# Nanobody recognition of a Desulfovibrio SIS domain-containing protein

The target is an SIS domain-containing protein from Desulfovibrio sp. JC022.

Target sequence: MQWSSTVSNLNNLLLNIETSGIVANDPDSAFARWVELGAEVQKNDSTIYLIGNGASASMASHFAADLSKNAMVRTRVFTDLSELTAIGNDISFDQIFAVPLQRYARPGDMLVAISSSGNSPNVIAAAKVARRSRVSLITLTGFKADNKLSGLGDINFYVPSNTYGETETCHAGILHHWMDKMENLNGR

Starting nanobody, numbered sequentially along the chain: QVQLVESGGGLVQAGGSLRLSCAASGSIFDDNNGGWYRQAPGKQREVVATSLDNGIKLYADSVKGRFTISRDNDKNTVDLQMNNLKPEDTADYYCRARLFDSGFEQYDYWGQGTQVTVSS

Folding the sequences together gives this model.
């Protein structure tokens, strides 16, 4: 595949992302509602949690830092080695995000859950904790449209791609667009 | 099975006010998101306002400052107070509830709609 074809494919995917949940299939409306939710979290001194596996864990950590540093929002990821290995070894790897989320989350917090497949068991488990805890749930998904995570999100962003590379690249674009809007909300 | 019944629509002059009410057949808004949507002739359905189960209220940009969503869990209602109405607000207005069962299966319920017409 030529580089120009890769670029063209990414452009087409980003122009055709689908949004659902409490919003219509309209990305601009979905971003506006997500920013409004983020503004409420900031106003109430609440917390944004971000989760994912592999590259999605890297994105979660990256954007947690950006939100904290540049948008003045309390953020947390669950990537501490002791916490991950203790929960994974003693309970289950499926519970590595759900257990700490249940400990820390309060009504009015936000969870940003990133999963290319939308079916990662540890992400689904944490999403269910968010539903029970009245935590606003933002989901980023891909691969098959009927994945479990997309049905749980208050706002879901779906990337219609079957590859990790395309899905992860588009998820980073979605997160950067949101992050830029969050920073600009405060005039910074 | 949950039923949603809208009321309060009608004809109003520009600059006027209406209050839409959505009554549910069960106590569903305590633990679930409620919302108002609208569809103008020839347009796609759009979100107007959402009341999340955590008390956060979200509004379409076109209605901010003019519309207020509220819920009354004792009466099992979600209301939309619409002030300073404009001809562009003319649409069918629909109540929506998103529910999750104990297995986290999602259920969407929609009301039958109520017509709002704003004359210039």

All structures and effects on binding described here are computed predictions rather than measurements.

## Leu52Tyr/Leu58Tyr/Phe104Tyr

Leu52Tyr/Leu58Tyr/Phe104Tyr is predicted to weaken binding severely, so the starting design remains the template. In the nanobody's CDR2, Leu52 rests against target Ile22, and Leu58 against helical Arg33, Glu36 and Leu37. In CDR3, Phe104 lies along target Lys128, Arg131 and Arg132. The larger, more polar tyrosines may fit these surfaces poorly, but the variant has no reliable binding geometry to show which is responsible.

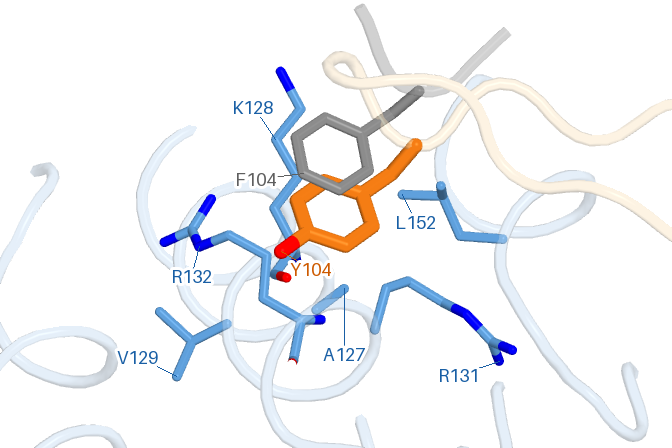
Phe104Tyr overlaid on the template's pose near target Lys128, Arg131 and Arg132, with the old side chain gray, the new one orange and target residues blue. Throughout, dashed lines are the polar contacts of just the one model drawn; a bond that most other predictions lack is treated as absent in the text.

## Arg98Tyr

Arg98Tyr brings a large predicted loss and is not kept. The CDR3 arginine touches target Gly21 and hydrogen-bonds to the backbone of Gly151 and Gly153. Tyrosine cannot reproduce the reach and multiple donors of a guanidinium group, which may explain why, in this background, no credible complex emerges.

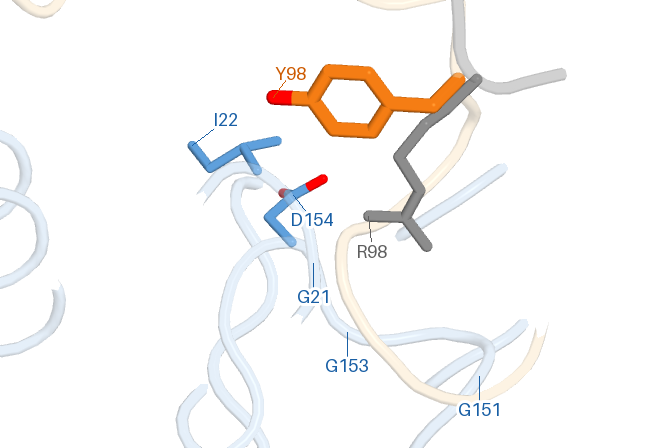
Arg98Tyr overlaid on the template's pose near target Gly21, Gly151, Gly153 and Asp154.

## Asn54Trp/Arg98Asn/Phe104Trp

This variant underperforms badly in silico and is set aside. Asn54 of CDR2 nestles against target Gly108 and Arg134, hydrogen-bonding to the Arg134 backbone and to Ser136. Tryptophan is probably too bulky for that niche. The short Asn98 may also fall short of arginine's backbone partners, while Trp104 enlarges a ring already in contact. The variant's placement is too uncertain to separate these effects.

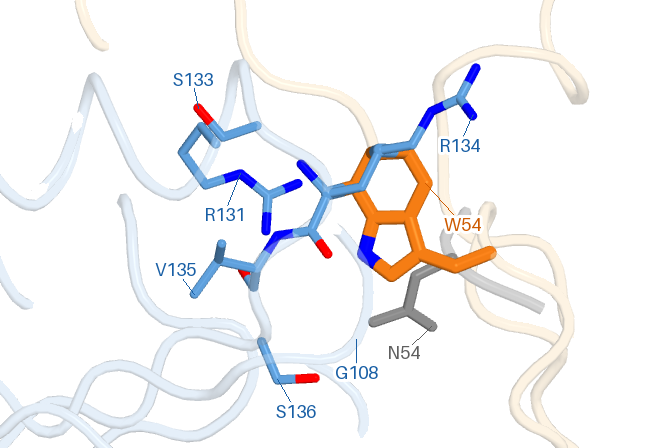
Asn54Trp with target Gly108, Arg134 and Ser136.

## Leu58Asp/Phe100Leu/Phe104Tyr

Leu58Asp/Phe100Leu/Phe104Tyr is predicted to be highly damaging, and the template stands. No dependable pose is found. Aspartate would replace a nonpolar contact with a negative charge beside target Glu36 and Leu37. In CDR3, Leu100 would offer less surface than phenylalanine to target Arg131 and Leu152, and Tyr104 would add a hydroxyl. Any of these could contribute.

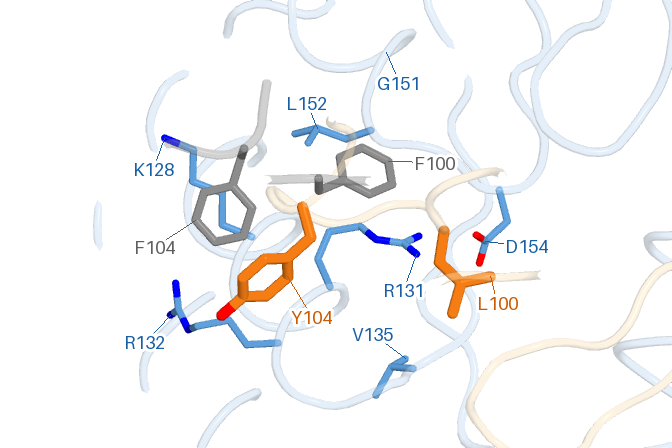
Phe104Tyr and Phe100Leu overlaid on the template's pose near target Lys128, Arg131, Arg132 and Leu152.

## Asp53Asn/Arg98Tyr/Ser102Ala

Asp53Asn/Arg98Tyr/Ser102Ala is predicted to boost binding greatly and becomes the template. Tyr98 gives up arginine's contacts and instead hydrogen-bonds to target Asp154. In CDR2, Asn53 lies against target Arg134 as aspartate did, while CDR3 position 102 makes no lasting contact before or after. Packing on target Ile22 shifts from the nanobody's Leu52 to its framework Val47.

Because Arg98Tyr alone is a large predicted loss, its effect evidently depends on one or both accompanying mutations. The contacts do not reveal how.

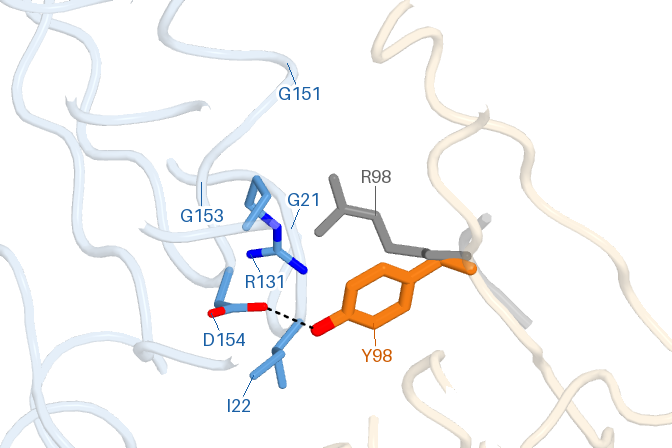
Arg98Tyr with target Gly21, Ile22, Gly151, Gly153 and Asp154.

## Asn33Gly/Asn54Pro/Phe100Leu

A steep predicted loss follows from Asn33Gly/Asn54Pro/Phe100Leu, which is dropped. Glycine removes the CDR1 side chain that hydrogen-bonds to target Asp154. Proline constrains CDR2 and lacks the amide with which Asn54 can engage target Ser136 and the Arg134 backbone. Leucine trims the contact at position 100. Lost polar anchoring is a plausible cause, though the complex cannot be modelled with confidence.

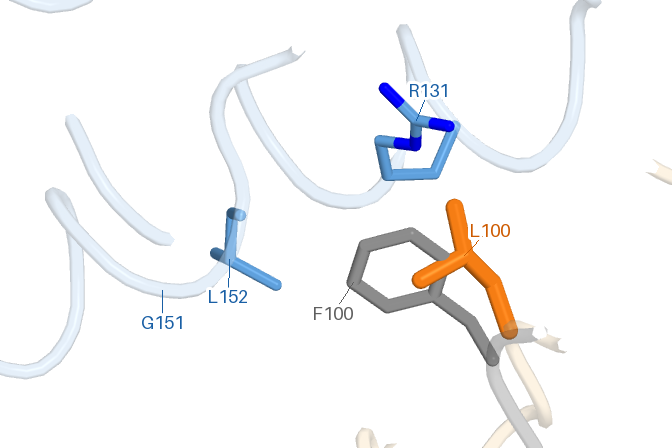
Phe100Leu overlaid on the template's pose near target Arg131, Gly151 and Leu152.

## Leu52Phe/Arg96Ile/Phe100Ile

This combination is predicted to diminish binding sharply and is not adopted. Leu52 now only grazes target Ile22, Leu37, Ser136 and Asp154, so phenylalanine adds bulk at a loose contact. In CDR3, isoleucine cannot supply Arg96's hydrogen bond to the target Gly21 backbone, and Ile100 replaces a flat ring with a branched chain. With no settled pose, their separate effects remain unknown.

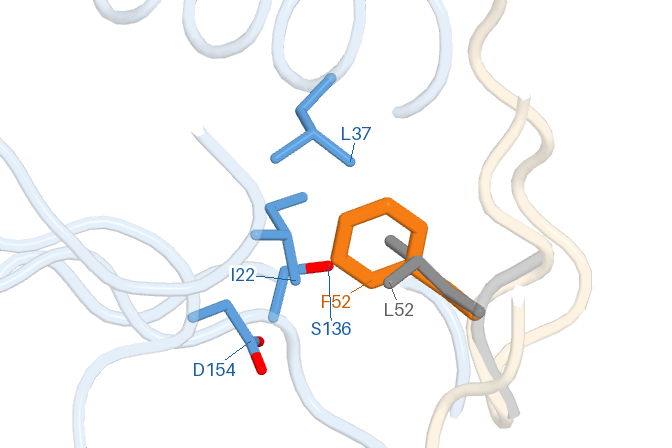
Leu52Phe with target Ile22, Leu37, Ser136 and Asp154.

## Gly34Ala/Lys57Ala/Ala102Glu

Gly34Ala/Lys57Ala/Ala102Glu outperforms the template in silico and replaces it. Positions 34 in CDR1 and 102 in CDR3 make no steady target contact with either residue, and CDR2 position 57 merely brushes target Glu36 throughout. Direct contacts therefore do not explain the gain. Alanine may stiffen CDR1, or a more negative nanobody may suit the arginine-rich site, but neither idea is tested alone.

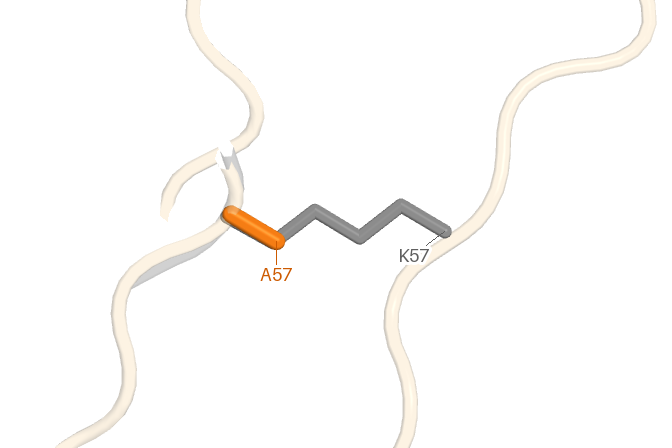
Lys57Ala, with no target residue close enough to be drawn.

## Thr50Asp/Phe100Lys/Phe104Met

Thr50Asp/Phe100Lys/Phe104Met is predicted to be very damaging, leaving the template unchanged. Thr50 of CDR2 sits against target Ile22, an unfavorable neighbor for a carboxylate. Lys100 would bring positive charge toward target Arg131, and Met104 removes the ring spanning Lys128, Arg131, Arg132 and Leu152. These mismatches are inferred from the template, since the variant finds no convincing orientation.

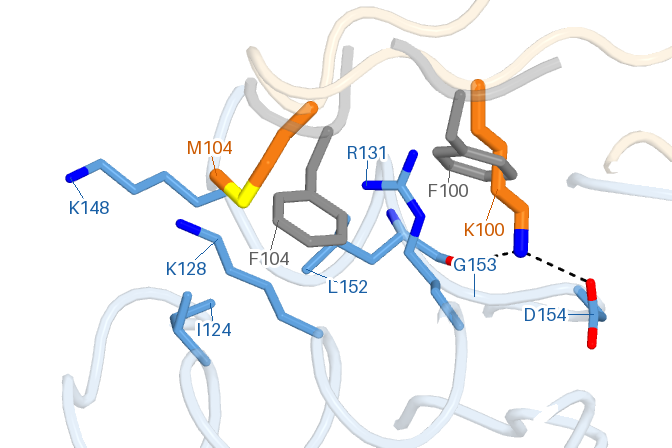
Phe104Met and Phe100Lys with target Lys128, Arg131 and Leu152.

## Asp31Asn/Arg96Lys/Phe100Leu

These conservative mutations are predicted to weaken binding and are not retained. In CDR1, Asn31 reduces a salt bridge with target Arg134 to a hydrogen bond, although neighboring Asp30 takes up the ion pair. Lys96 loses the bond to the Gly21 backbone, and Leu100 keeps Arg131 but no longer reaches Leu152.

Elsewhere, the nanobody's Tyr37 and Val47 release target Ile22, and Asn54 leaves Pro107. New packing of Leu52 on target Leu37 and Leu58 on Arg33 apparently does not compensate.

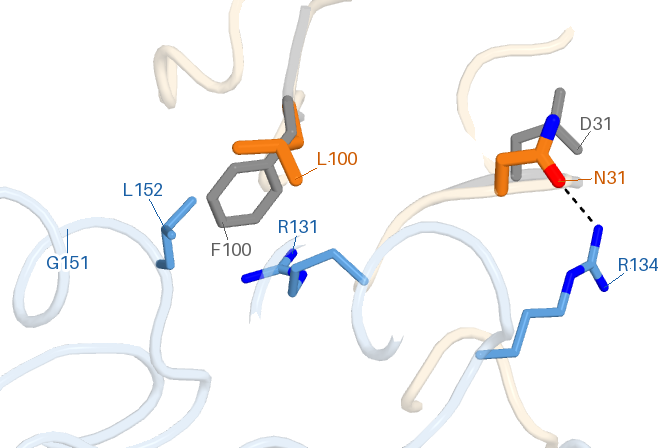
Phe100Leu and Asp31Asn with target Arg131, Arg134 and Leu152.

## Thr50Arg/Asn54Tyr/Phe100Gln

Thr50Arg/Asn54Tyr/Phe100Gln falls far below the template in silico and is discarded. Arginine puts a long, charged chain where threonine meets target Ile22. Tyrosine may crowd the Asn54 niche, bordered by target Pro107, Gly108 and Arg134, and glutamine makes a nonpolar contact with Leu152 polar. No trustworthy structure is available to distinguish these possibilities.

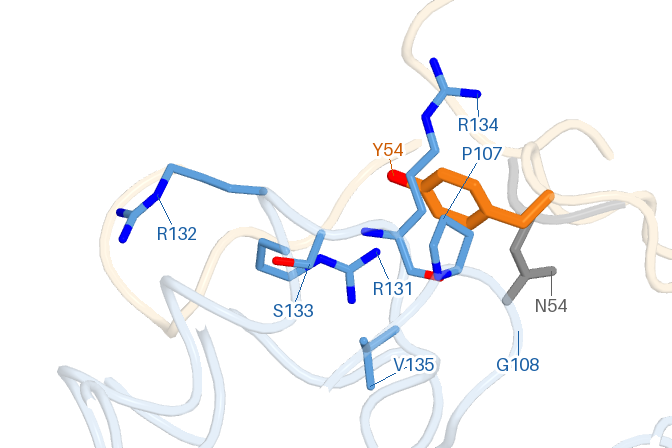
Asn54Tyr overlaid on the template's pose near target Pro107, Gly108 and Arg134.

## Leu52Phe/Tyr59His/Gln106Leu

The result of Leu52Phe/Tyr59His/Gln106Leu is a predicted loss, and the template is kept. Phe52 packs against target Leu37 and Asp154, and Leu58 gains Arg33, but both Val47 and Thr50 lose target Ile22. In CDR2, His59 retains the backbone hydrogen bond to Arg33 while losing the one to Glu36. In CDR3, Leu106 gives up glutamine's faint contact with target Gly151. The ring at 52 can thus be accommodated, though possibly at the expense of Ile22 packing.

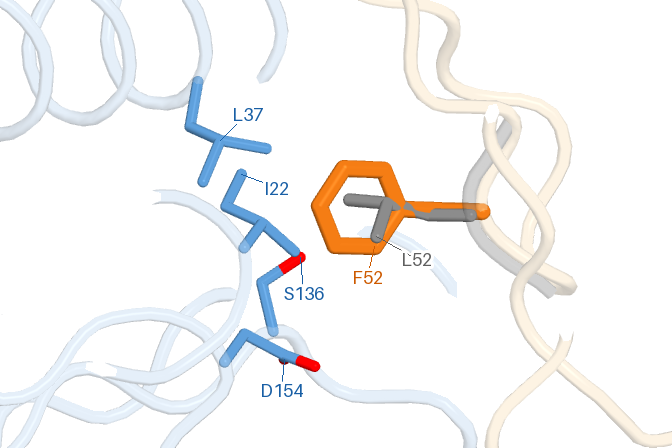
Leu52Phe with target Ile22, Leu37, Ser136 and Asp154.

## Leu52Gly/Arg96Gln/Tyr98Phe

Leu52Gly/Arg96Gln/Tyr98Phe is predicted to diminish binding drastically and is not carried forward. Phenylalanine lacks the hydroxyl that links Tyr98 to target Asp154. Glutamine may be too short to reach the Gly21 backbone, and glycine could leave a gap near Ile22. All three mutations remove something from the same region, and the nanobody no longer docks in a well-defined way.

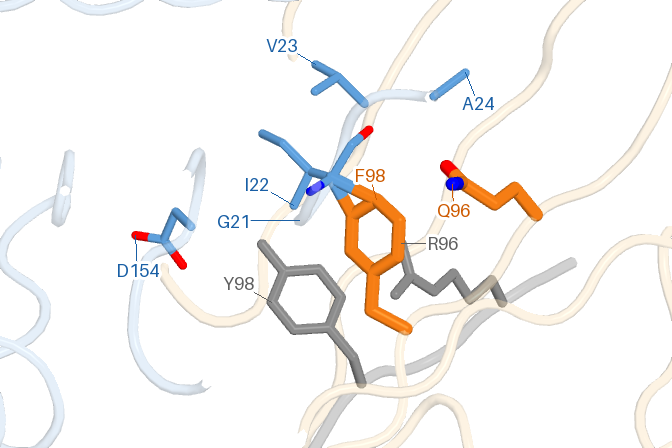
Tyr98Phe and Arg96Gln with target Gly21, Ile22 and Asp154.

## Leu58Ile

Leu58Ile alone is predicted to weaken binding severely, so leucine stays. Leu58 lies against target Glu36 and Leu37, whereas the isoleucine variant yields no reliable complex. The two side chains share size and hydrophobicity, which points to shape: branching nearer the backbone may fit poorly against this helix. Variants containing tyrosine or aspartate here also fare badly, consistent with a selective contact.

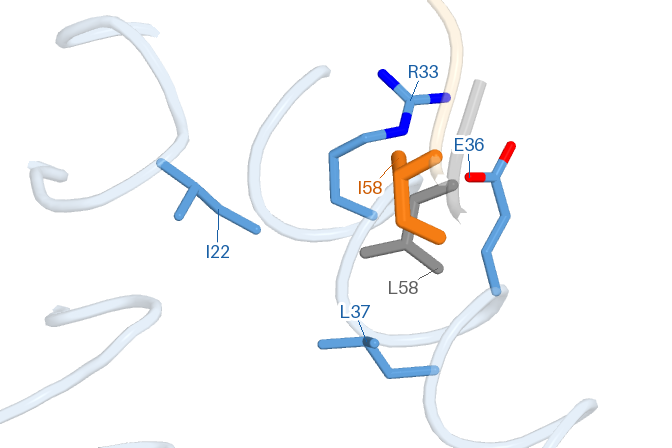
Leu58Ile with target Ile22, Arg33, Glu36 and Leu37.

## Asn53Leu

Asn53Leu underperforms by a wide margin in silico and is rejected. Asn53 rests on target Arg134 and also binds it through a backbone hydrogen bond. Leucine could in principle keep that bond, yet its pose is unresolved. Since aspartate and asparagine both support a complex, a small polar residue may be needed to shape the CDR2 turn.

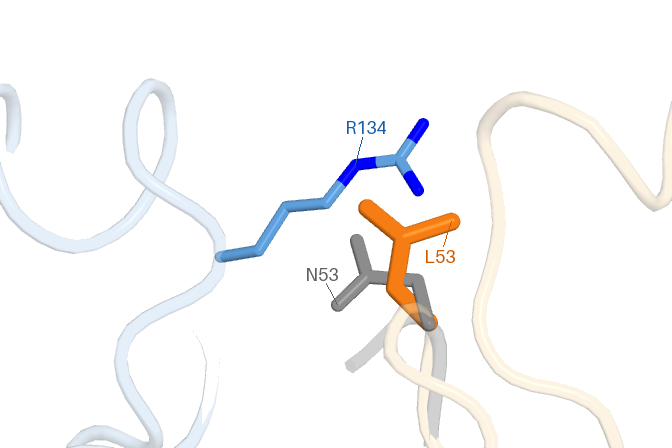
Asn53Leu overlaid on the template's pose near target Arg134.

## Asn54Asp/Leu58Tyr/Tyr59Asp

This variant produces a large predicted loss, and the template carries on. Asp54 keeps asparagine's size but loses its side-chain hydrogen-bond donor, which may matter near target Ser136 and the Arg134 backbone. Tyr58 enlarges a contact already sensitive to shape, and Asp59 places negative charge near target Glu36, which Tyr59 binds through its backbone. The binding mode is too doubtful to single out a cause.

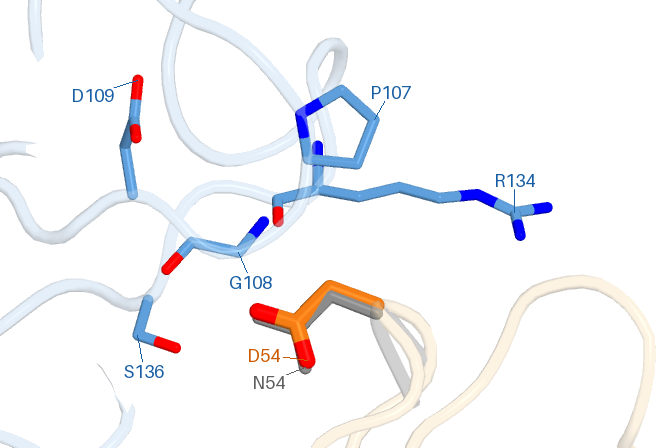
Asn54Asp overlaid on the template's pose near target Gly108, Arg134 and Ser136.

## Gln106Arg

Gln106Arg is predicted to strengthen binding and becomes the template. Where glutamine only skims target Gly151, arginine hydrogen-bonds to the backbone of Gly151 and Gly153. These are the partners Arg98 held in the starting design. Exposed carbonyls at the end of a helix suit a long, cationic donor, and the gain probably comes from recovering them while Tyr98 keeps its bond to Asp154.

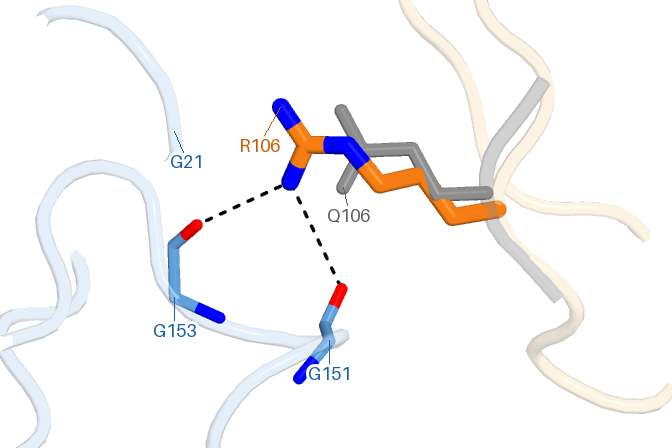
Gln106Arg with target Gly21, Gly151 and Gly153.

## Asn33Tyr

Asn33Tyr is predicted to be strongly damaging and is not kept. In this template, Asn33 lies only lightly against target Asp154, whereas tyrosine packs on Ile22. Leu52 also gains target Leu37, and Phe104 gains Leu152. However, Thr50 loses Ile22, Asn53 loses its backbone bond to Arg134, and Arg106 loses its bond to Gly151. The ring appears to win its contact by displacing more valuable ones.

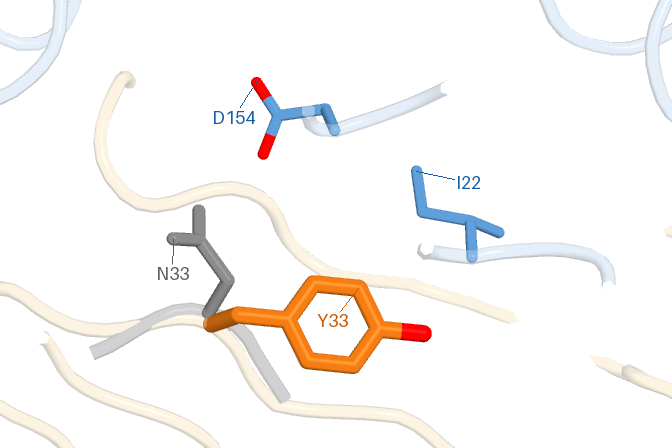
Asn33Tyr with target Ile22 and Asp154.

## The resulting design

The best design carries Gly34Ala/Asp53Asn/Lys57Ala/Arg98Tyr/Ser102Glu/Gln106Arg. It far outperforms the starting nanobody in silico, and its predicted interface is confident.

Final sequence: QVQLVESGGGLVQAGGSLRLSCAASGSIFDDNNAGWYRQAPGKQREVVATSLNNGIALYADSVKGRFTISRDNDKNTVDLQMNNLKPEDTADYYCRAYLFDEGFERYDYWGQGTQVTVSS

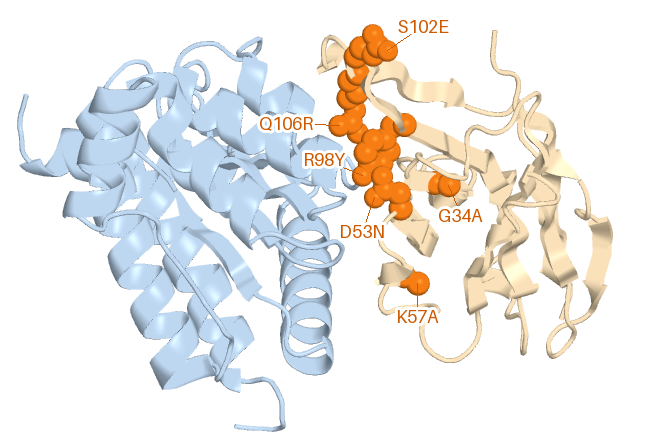
The final complex, with the target pale blue, the nanobody pale orange and side chains that differ from the start as orange spheres.

## What the target wants from a binder

The predictions favor hydrogen-bond donors that reach the target's loops. Binder Arg96 meets the Gly21 backbone, Arg106 the backbone of Gly151 and Gly153, and Tyr98 the Asp154 side chain, although that tyrosine is advantageous only alongside other mutations. Around target Arg134 and Ser136, compact polar residues are preferred: Asn53 and Asn54, with Asp31 supplying a salt bridge. Framework Asp61 and Lys64 form further ion pairs with target Arg33 and Glu36.

The favored nonpolar contacts are closely fitted. Binder Val47, Thr50 and Tyr98 surround target Ile22, whose backbone binds Tyr37. Ile56 and Leu58 cover the helix around target Leu37, while Phe100 and Phe104 lie against Arg131 and its neighbors. Every variant that alters either phenylalanine underperforms, though neither is changed alone.

The clearest things to avoid, each a large predicted loss by itself, are isoleucine at 58, leucine at 53 and tyrosine at 33. Combined mutations also argue, less directly, against charge at 50, replacing Asn54 and shortening Arg96. Overall, the predictions favor adding polar contacts within reach while leaving the packing around Ile22 undisturbed.